A binder to this site on a STAS domain-containing protein from Streptomyces had to satisfy several kinds of chemistry in a small space: the backbone of an exposed strand edge, a leucine-rich patch between strand and helices, and a rim of acidic and basic side chains.

The target sequence was: MPSFDVRVSSRHDRIVITVAGELDFDTCPRITQVTDAVSVRDRTLCLDMAGVSFMDASGLALLHSLHRHSEAQGGALELSGLQAQPRRVLELAGPGARGQEAAGAP

The starting binder was this nanobody (VHH): EVQLVESGGGLVQPGGSLRLSCAASGFTISDGYTIGWVRRAPGKGEELVARIRAKNGYTSYADSVKGRFTISADISKNTAYLQMNSLRVEDTAVYYCARIPPSPFIIVDDFDYWGQGTLVTVSS

Modelled complex:
């Protein structure tokens, strides 16, 4: 069984959630439990996805839910370390998620 | 055509200040885009030092610059700024303005357009 790990680090202005494994229907509640246990008011919620190799529609729905929750509390949701598969899921989901990964900087 | 044009780099002594500008064209910065300042120093990787979403005023900073740098935007001029105070030798780098496309979440390594960079040298 693939492992799934969630770690949280809380600071005055931000909450860093480091995730390893896959984001799907069975694992996303672990992240919700963490975010429900901390205050996101006026803080940046940083999701470090460097260890996330796979994400499906449940994972995408989670990201949108975290965004709405953070925005409602005066904060924001930041994502970092996107691997190829999760990035592709985000790119296929909407116009604002499209990247120019192949084009690069000049 | 989307362009980001940086200006304001130069040579400054430690403890000094510089203000970088990032003039945007081909898009409106308040349409949900995030503008970031990324720096690259010799022998070091990239560091996203500051970012702003002009639409709602969201700002965020790297720990290395927090309290010393301030990012801002002037929507009427379609321009983002990085005020750099209390500069240190380790702030020496090429500073790039870069754009993150609109998204419900800010993907901090998802830059789709970059400026040419402006050199900041902090030396006595």
């Amino acid at each position: 069984m693939p492992s799934f790990d969630v770690r949280v680090s809380s600071r005055h202005d931000r909450i860093v959630i480091t995730v390893a494994g896959e984001l799907d229907f069975d694992t996303c509640p672990r992240i919700t439990q963490v975010t429900d246990a901390v205050s996101v008011r006026d803080r940046t919620l940083c999701l470090d996805m460097a260890g996330v190799s796979f994400m499906d529609a449940s994972g995408l729905a989670l990201l949108h839910s975290l965004h709405r929750h953070s925005e409602a509390q005066g904060g924001a949701l930041e994502l970092s370390g996107l691997q190829a598969q999760p990035r592709r899921v985000l790119e296929l989901a909407g116009p604002g998620a499209r990247g120019q990964e192949a084009a690069g900087a000049p | 055509e989307v362009q980001l044009v940086e200006s304001g780099g130069g040579l400054v002594q430690p403890g000094g200040s510089l203000r970088l500008s990032c003039a945007a064209s081909g898009f409106t910065i308040s349409d949900g885009y995030t503008i970031g300042w990324v720096r690259r120093a010799p022998g070091k990787g990239e560091e996203l030092v500051a970012r702003i979403r002009a639409k709602n005023g969201y700002t965020s900073y790297a720990d290395s610059v927090k309290g010393r740098f301030t990012i801002s935007a002037d929507i009427s001029k379609n321009t983002a700024y990085l005020q750099m105070n209390s500069l240190r030798v380790e702030d020496t780098a090429v500073y790039y303005c870069a754009r993150i496309p609109p998204s419900p979440f800010i993907i901090v390594d998802d830059f789709d357009y970059w400026g040419q960079g402006t050199l900041v040298t902090v030396s006595s």

Residues were numbered sequentially along each chain, not by an antibody scheme. All structures and outcomes here were computed predictions, and none was checked by experiment.

In the starting model, the binder's CDR3 ran along the strand edge, with I106 and V108 hydrogen-bonding backbone to backbone with target L77 or L79. Binder F105 lay among the leucines, and D109 and D110 formed salt bridges with target R87. From CDR2, R51 and Y58 met target E78, while framework residues D63 and K66 paired with target R11 and D13. This design was the first baseline.

The first mutant combined I100S and P104E in CDR3 and was predicted to bind better. Position 100 had no lasting target contact with either side chain. P104 had rested against target H67 and made a backbone hydrogen bond to it, whereas E104 lay against target H64 and hydrogen-bonded there, a natural pairing of carboxylate and histidine. The binder also shifted, giving up the I106 backbone bond to target L77 and the D109 salt bridge, while K66 moved away from the like-charged target R14. The gain could not be assigned to either edit alone, and both entered the baseline.

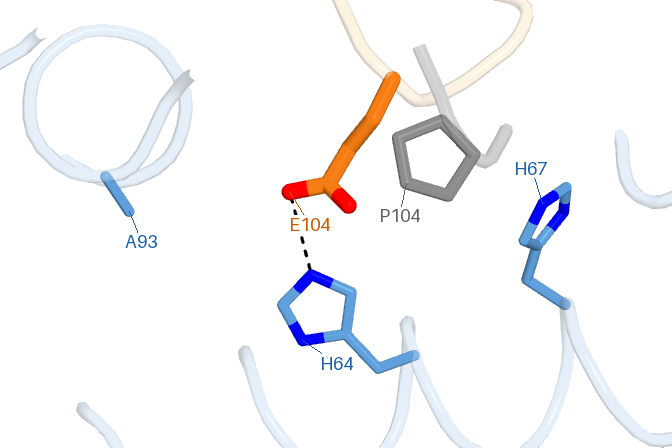
P104E is shown near target H64, H67 and A93, with the old side chain in gray, the new one in orange and target residues in blue. Throughout, dashed lines are the polar contacts of just the one model drawn; the text goes by what most predictions agree on, which may be fewer bonds.

Y58F in CDR2, together with V108R in CDR3, was expected to reduce affinity. Without its hydroxyl, residue 58 lost the hydrogen bond to target E78 and only grazed that residue and A76. R108 kept valine's contacts with target E78 and S80 and its backbone bond to L79. Either edit could have carried the cost, and neither was kept.

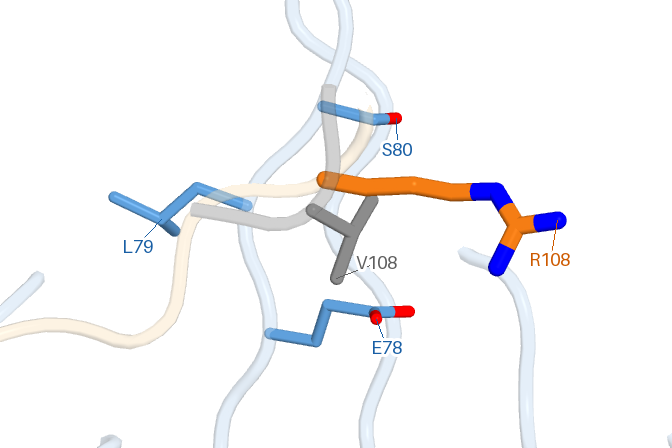
V108R is shown beside target E78, L79 and S80.

A mutant with the CDR3 edits E104I and V108S was predicted to bind far worse. It removed the carboxylate that had bonded to target H64 and the valine that had lain across target E78 and S80. The binder could no longer be placed reliably, so no new contacts could be read, and the baseline stood.

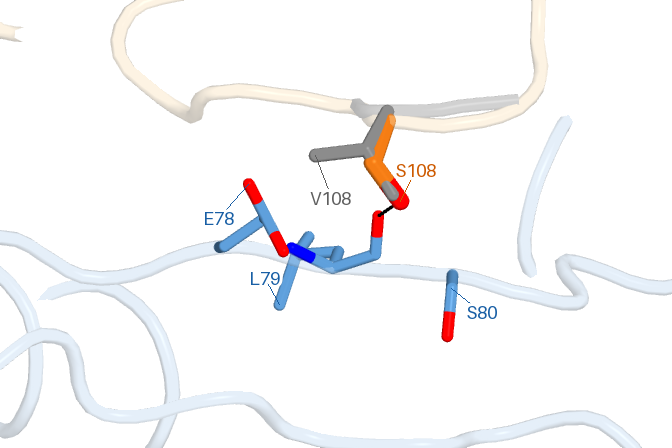
The V108S edit of this pair is shown with target E78, L79 and S80.

A54P, in CDR2, left predicted binding about the same. Neither alanine nor proline made a persistent contact with the target. The loop apparently tolerated a more constrained backbone here without profiting from it, and alanine stayed.

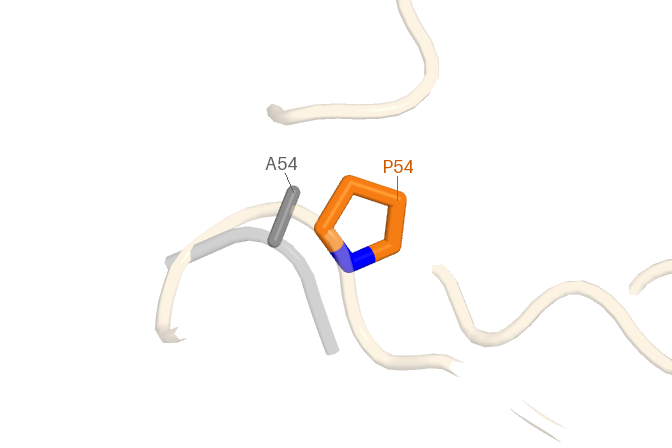
A54P is shown with no target residue close enough to be drawn.

With I106K and D110Q in CDR3, the nanobody was predicted to bind worse. K106 preserved the backbone bond to target L79 and added contact with E78 and a salt bridge to E71. Q110 gave up aspartate's salt bridge with target R87 and hydrogen-bonded to the backbone of target L82 instead. The new ion pair may have been worth less than the old, or lysine may have suited the strand less well than isoleucine. The pair was dropped.

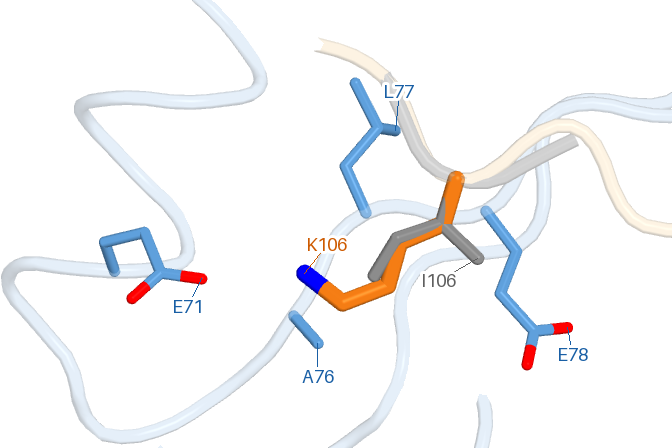
I106K is shown with target E71, A76, L77 and E78.

The single edit D110Y made little difference to expected affinity. Tyrosine still lay against target R87 but could not form the salt bridge, and binder I107 lost contact with target L79. An aromatic ring can sit favorably against arginine, which may have offset these losses. A negative charge therefore seemed dispensable here, although the baseline kept D110.

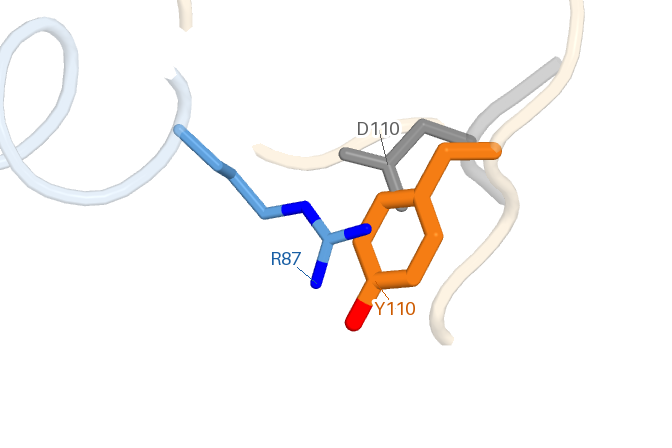
D110Y is shown next to target R87.

One position earlier in CDR3, D109S was expected to reduce affinity and was not retained. Aspartate had leaned on target S80 and hydrogen-bonded to the backbone of G81, and serine held neither contact. Binder V108 gained some packing against target L79, evidently too little to compensate. Serine was probably too short to replace the carboxylate where the target strand ended.

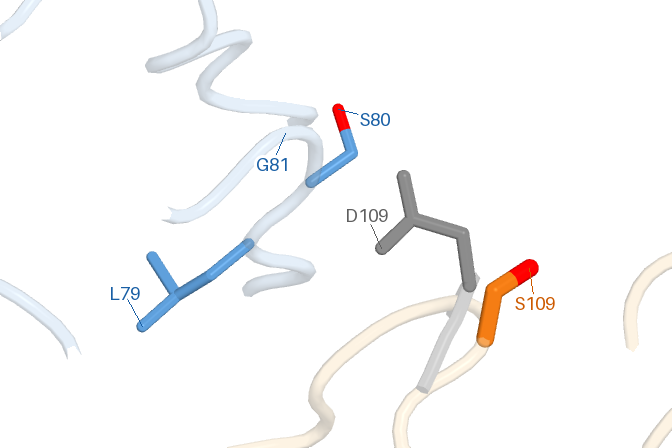
D109S is shown alongside target L79, S80 and G81.

The mutant carrying I107V and D109G was predicted to bind worse. I107 had touched both L79 and L82 of the target, but valine, one carbon smaller, reached only L82. Glycine lost aspartate's hold on target S80 and G81 and may also have loosened the loop. Since each edit removed a contact, their shares were unclear, and the baseline was unchanged.

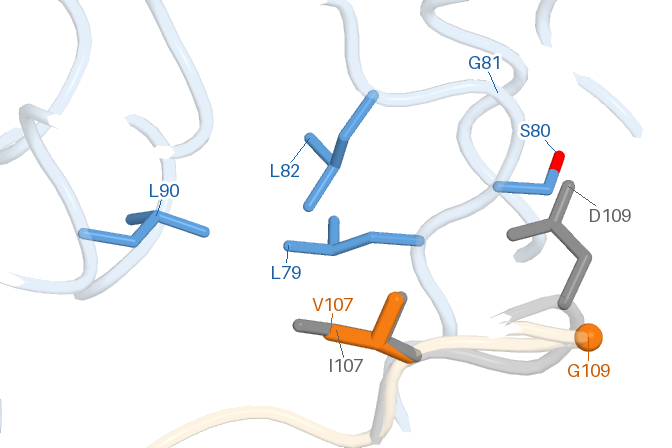
I107V and D109G are shown with target L79, S80, G81, L82 and L90.

Made alone, V108S gave a mutant that was predicted to bind worse than the baseline. Serine kept the backbone pairing with target L79 and added a hydrogen bond to that backbone. However, valine's packing against target E78 and S80 disappeared, as did the contact of binder I107 with L79. The extra polar bond seemed a poor exchange for close packing, so valine remained.

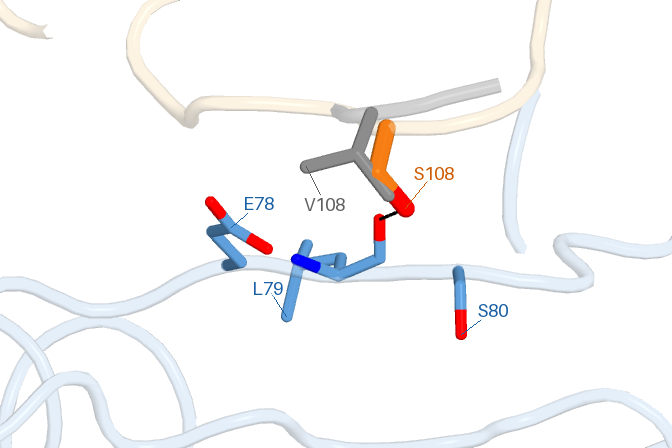
The lone V108S edit is shown against target E78, L79 and S80.

V108Y, at the same position, was expected to reduce affinity sharply and was discarded. Where valine had fitted against target E78 and S80, tyrosine yielded no trustworthy model of the complex. The ring may have been too bulky to let the backbones pair, but there were no contacts to confirm this.

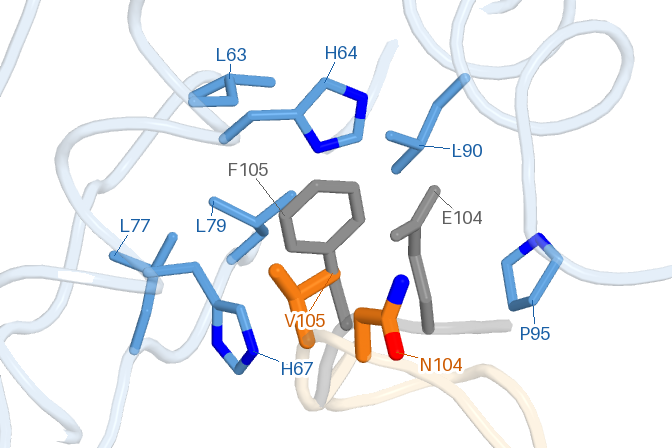

V108Y is shown with target E78, L79 and S80.Just before V108Y, and from the same baseline, the CDR3 pair E104N and F105V had been tried and was predicted to bind far worse. F105 had been surrounded by target L60, L63, H64, H67, L77, L79 and L90, with E104 bonded to H64. The mutant had no reliable placement. Valine plausibly left that pocket underfilled, though its effect was not isolated, and neither edit was kept.



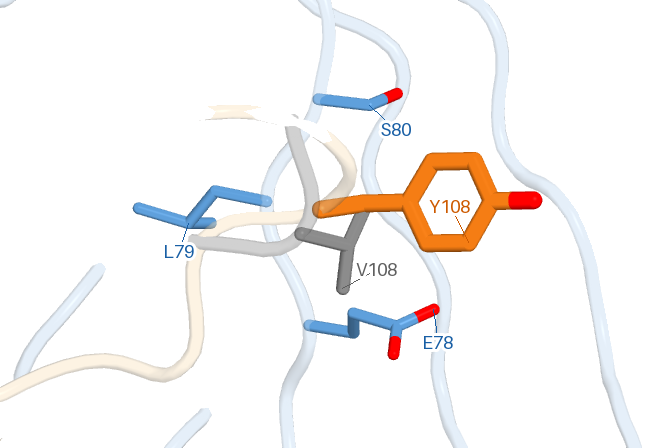
This close-up is the one of V108Y with target E78, L79 and S80, while the preceding one, contrary to its caption, shows E104N and F105V with target L63, H64, H67, L77, L79, L90 and P95.

V108K was predicted to bind worse and was set aside. Lysine reproduced valine's contacts with target E78, L79 and S80 but formed no salt bridge. Nearby, binder Y58 stopped packing against target E78, and binder D109 let go of S80 and G81. Together with the serine and tyrosine results, this suggested that a compact, beta-branched, nonpolar side chain best supported this stretch of the interface.

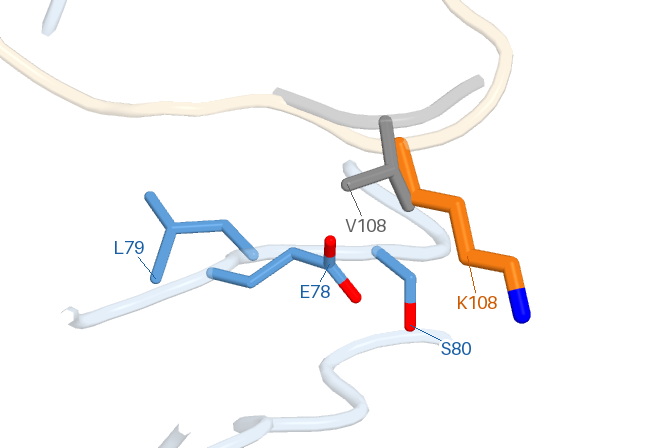
V108K is shown beside target E78, L79 and S80.

The CDR3 edit P102K was expected to enhance affinity, and it joined the baseline. Neither proline nor lysine held a steady target contact in this comparison, so the contacts did not explain the gain. Freeing the loop from proline's backbone restraint was one possibility.

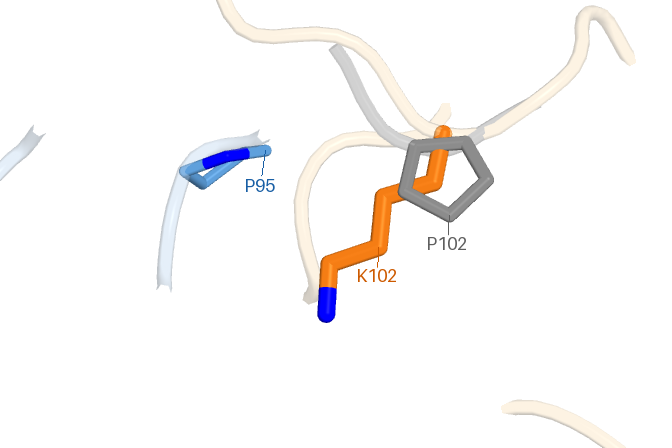
P102K is shown near target P95.

Predicted binding was essentially unchanged by D110E. The longer acid kept the salt bridge to target R87 but came close to the like-charged target E91. As with tyrosine, the position accepted another partner for the arginine without clear benefit, and aspartate stayed.

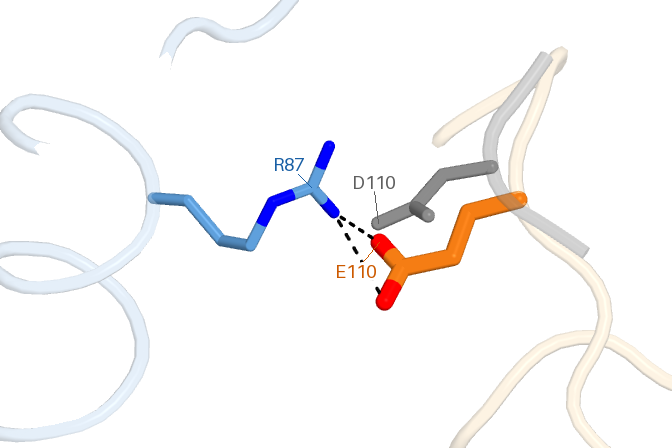
D110E is shown with target R87.

Combining F105M and I106T in CDR3 was expected to reduce affinity greatly. Methionine still touched target L63, H64 and L79 and picked up H67, but lost phenylalanine's contacts with L77 and L90. T106 matched isoleucine's contacts with target E78 and L79, and binder E104 gained a backbone hydrogen bond to H67. Poorer filling of the leucine pocket by a flexible side chain was the likelier cause, although threonine could not be excluded. Both edits were rejected.

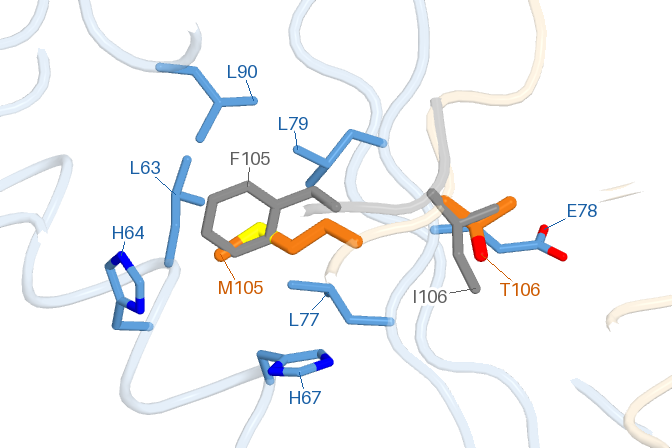
F105M and I106T are shown among target L63, H64, H67, L77, E78, L79 and L90.

The CDR2 mutant Y58N was predicted to bind better and became the baseline. Tyrosine had lain against target A76 and E78 and hydrogen-bonded to E78, whereas asparagine only brushed G75 and A76. Meanwhile, binder R51 gained packing against E78. Removing the ring may have let the arginine settle against its acidic partner, which would also fit the lack of benefit in the earlier mutant containing phenylalanine here.

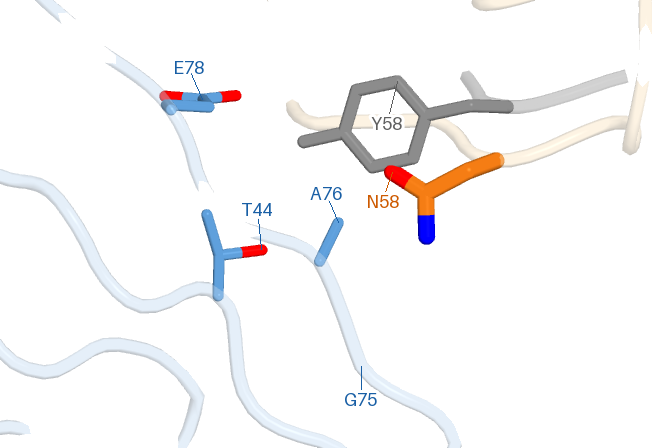
Y58N is shown with target T44, G75, A76 and E78.

The reversal N58Y, paired with D109N in CDR3, was predicted to bind far worse. Tyrosine regained its old contacts, but binder R51 no longer packed against target E78, and binder N56 lost a hydrogen bond to target E71. N109, despite its similar size, kept none of aspartate's contacts with target S80 and G81. Undoing the previous gain probably explained part of the drop, and losing the carboxylate may have added to it. The baseline held.

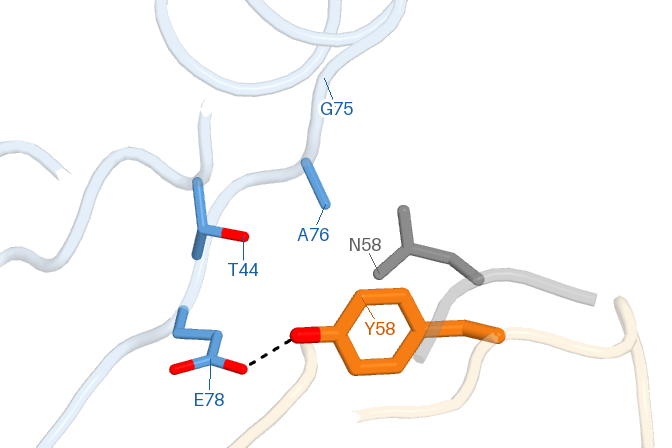
N58Y is shown facing target T44, G75, A76 and E78.

D31V in CDR1 with V108R in CDR3 was expected to reduce affinity by a wide margin. Position 31 had no stable target contact before or after. R108 kept valine's contacts and formed a salt bridge with target E78, but also approached the positive target R14. Binder R51 lost its packing on E78, binder S60 its hydrogen bond to E78, and binder I107 its contact with target L79. The arginine may have competed for an acid that CDR2 already served, though a cost from D31V remained possible. Neither edit was adopted.

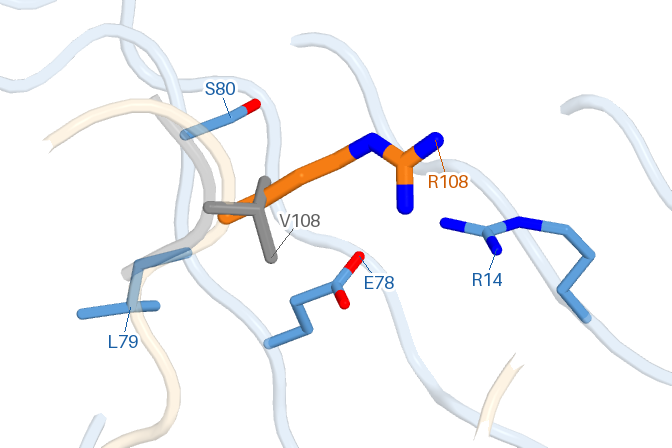
V108R is shown with target R14, E78, L79 and S80.

The best design overall carried Y58N, I100S, P102K and P104E. It was predicted to bind far better than the starting nanobody, with a confidently modelled interface.

Its sequence was: EVQLVESGGGLVQPGGSLRLSCAASGFTISDGYTIGWVRRAPGKGEELVARIRAKNGNTSYADSVKGRFTISADISKNTAYLQMNSLRVEDTAVYYCARSPKSEFIIVDDFDYWGQGTLVTVSS

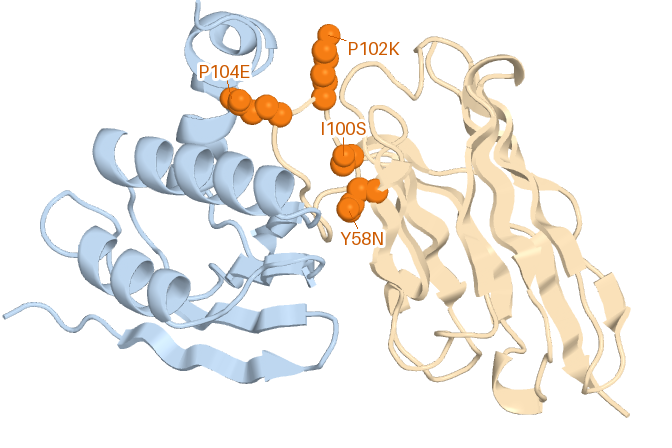
The whole final complex is shown with the target in pale blue, the binder in pale orange and the side chains that differ from the start as orange spheres.

The predictions favored a binder whose CDR3 paired with the backbone of target L79 through positions 106 and 108 and filled the adjoining leucine pocket with the aromatic ring of F105. Around that core, they favored isoleucine at 107 against target L79 and L82, compact valine at 108, and aspartate at 109 against target S80 and G81. Single edits supported the preferences at 108 and 109, while those at 105 to 107 rested on paired edits. The preferred loop also had E104 bonded to target H64 and lysine at 102, which touched target P95 in the final model. Position 110 was more forgiving, accepting either acid or tyrosine beside target R87.

In CDR2, the models favored a small polar asparagine over tyrosine at 58, with R51 and S60 engaging target E78 and N56 reaching target E71. They disfavored mutants that replaced the ring at 105, removed the carboxylate at 109, or put a small polar, aromatic or long basic side chain at 108. An added hydrogen bond or salt bridge did not improve predicted affinity when it came at the expense of packing along the target strand.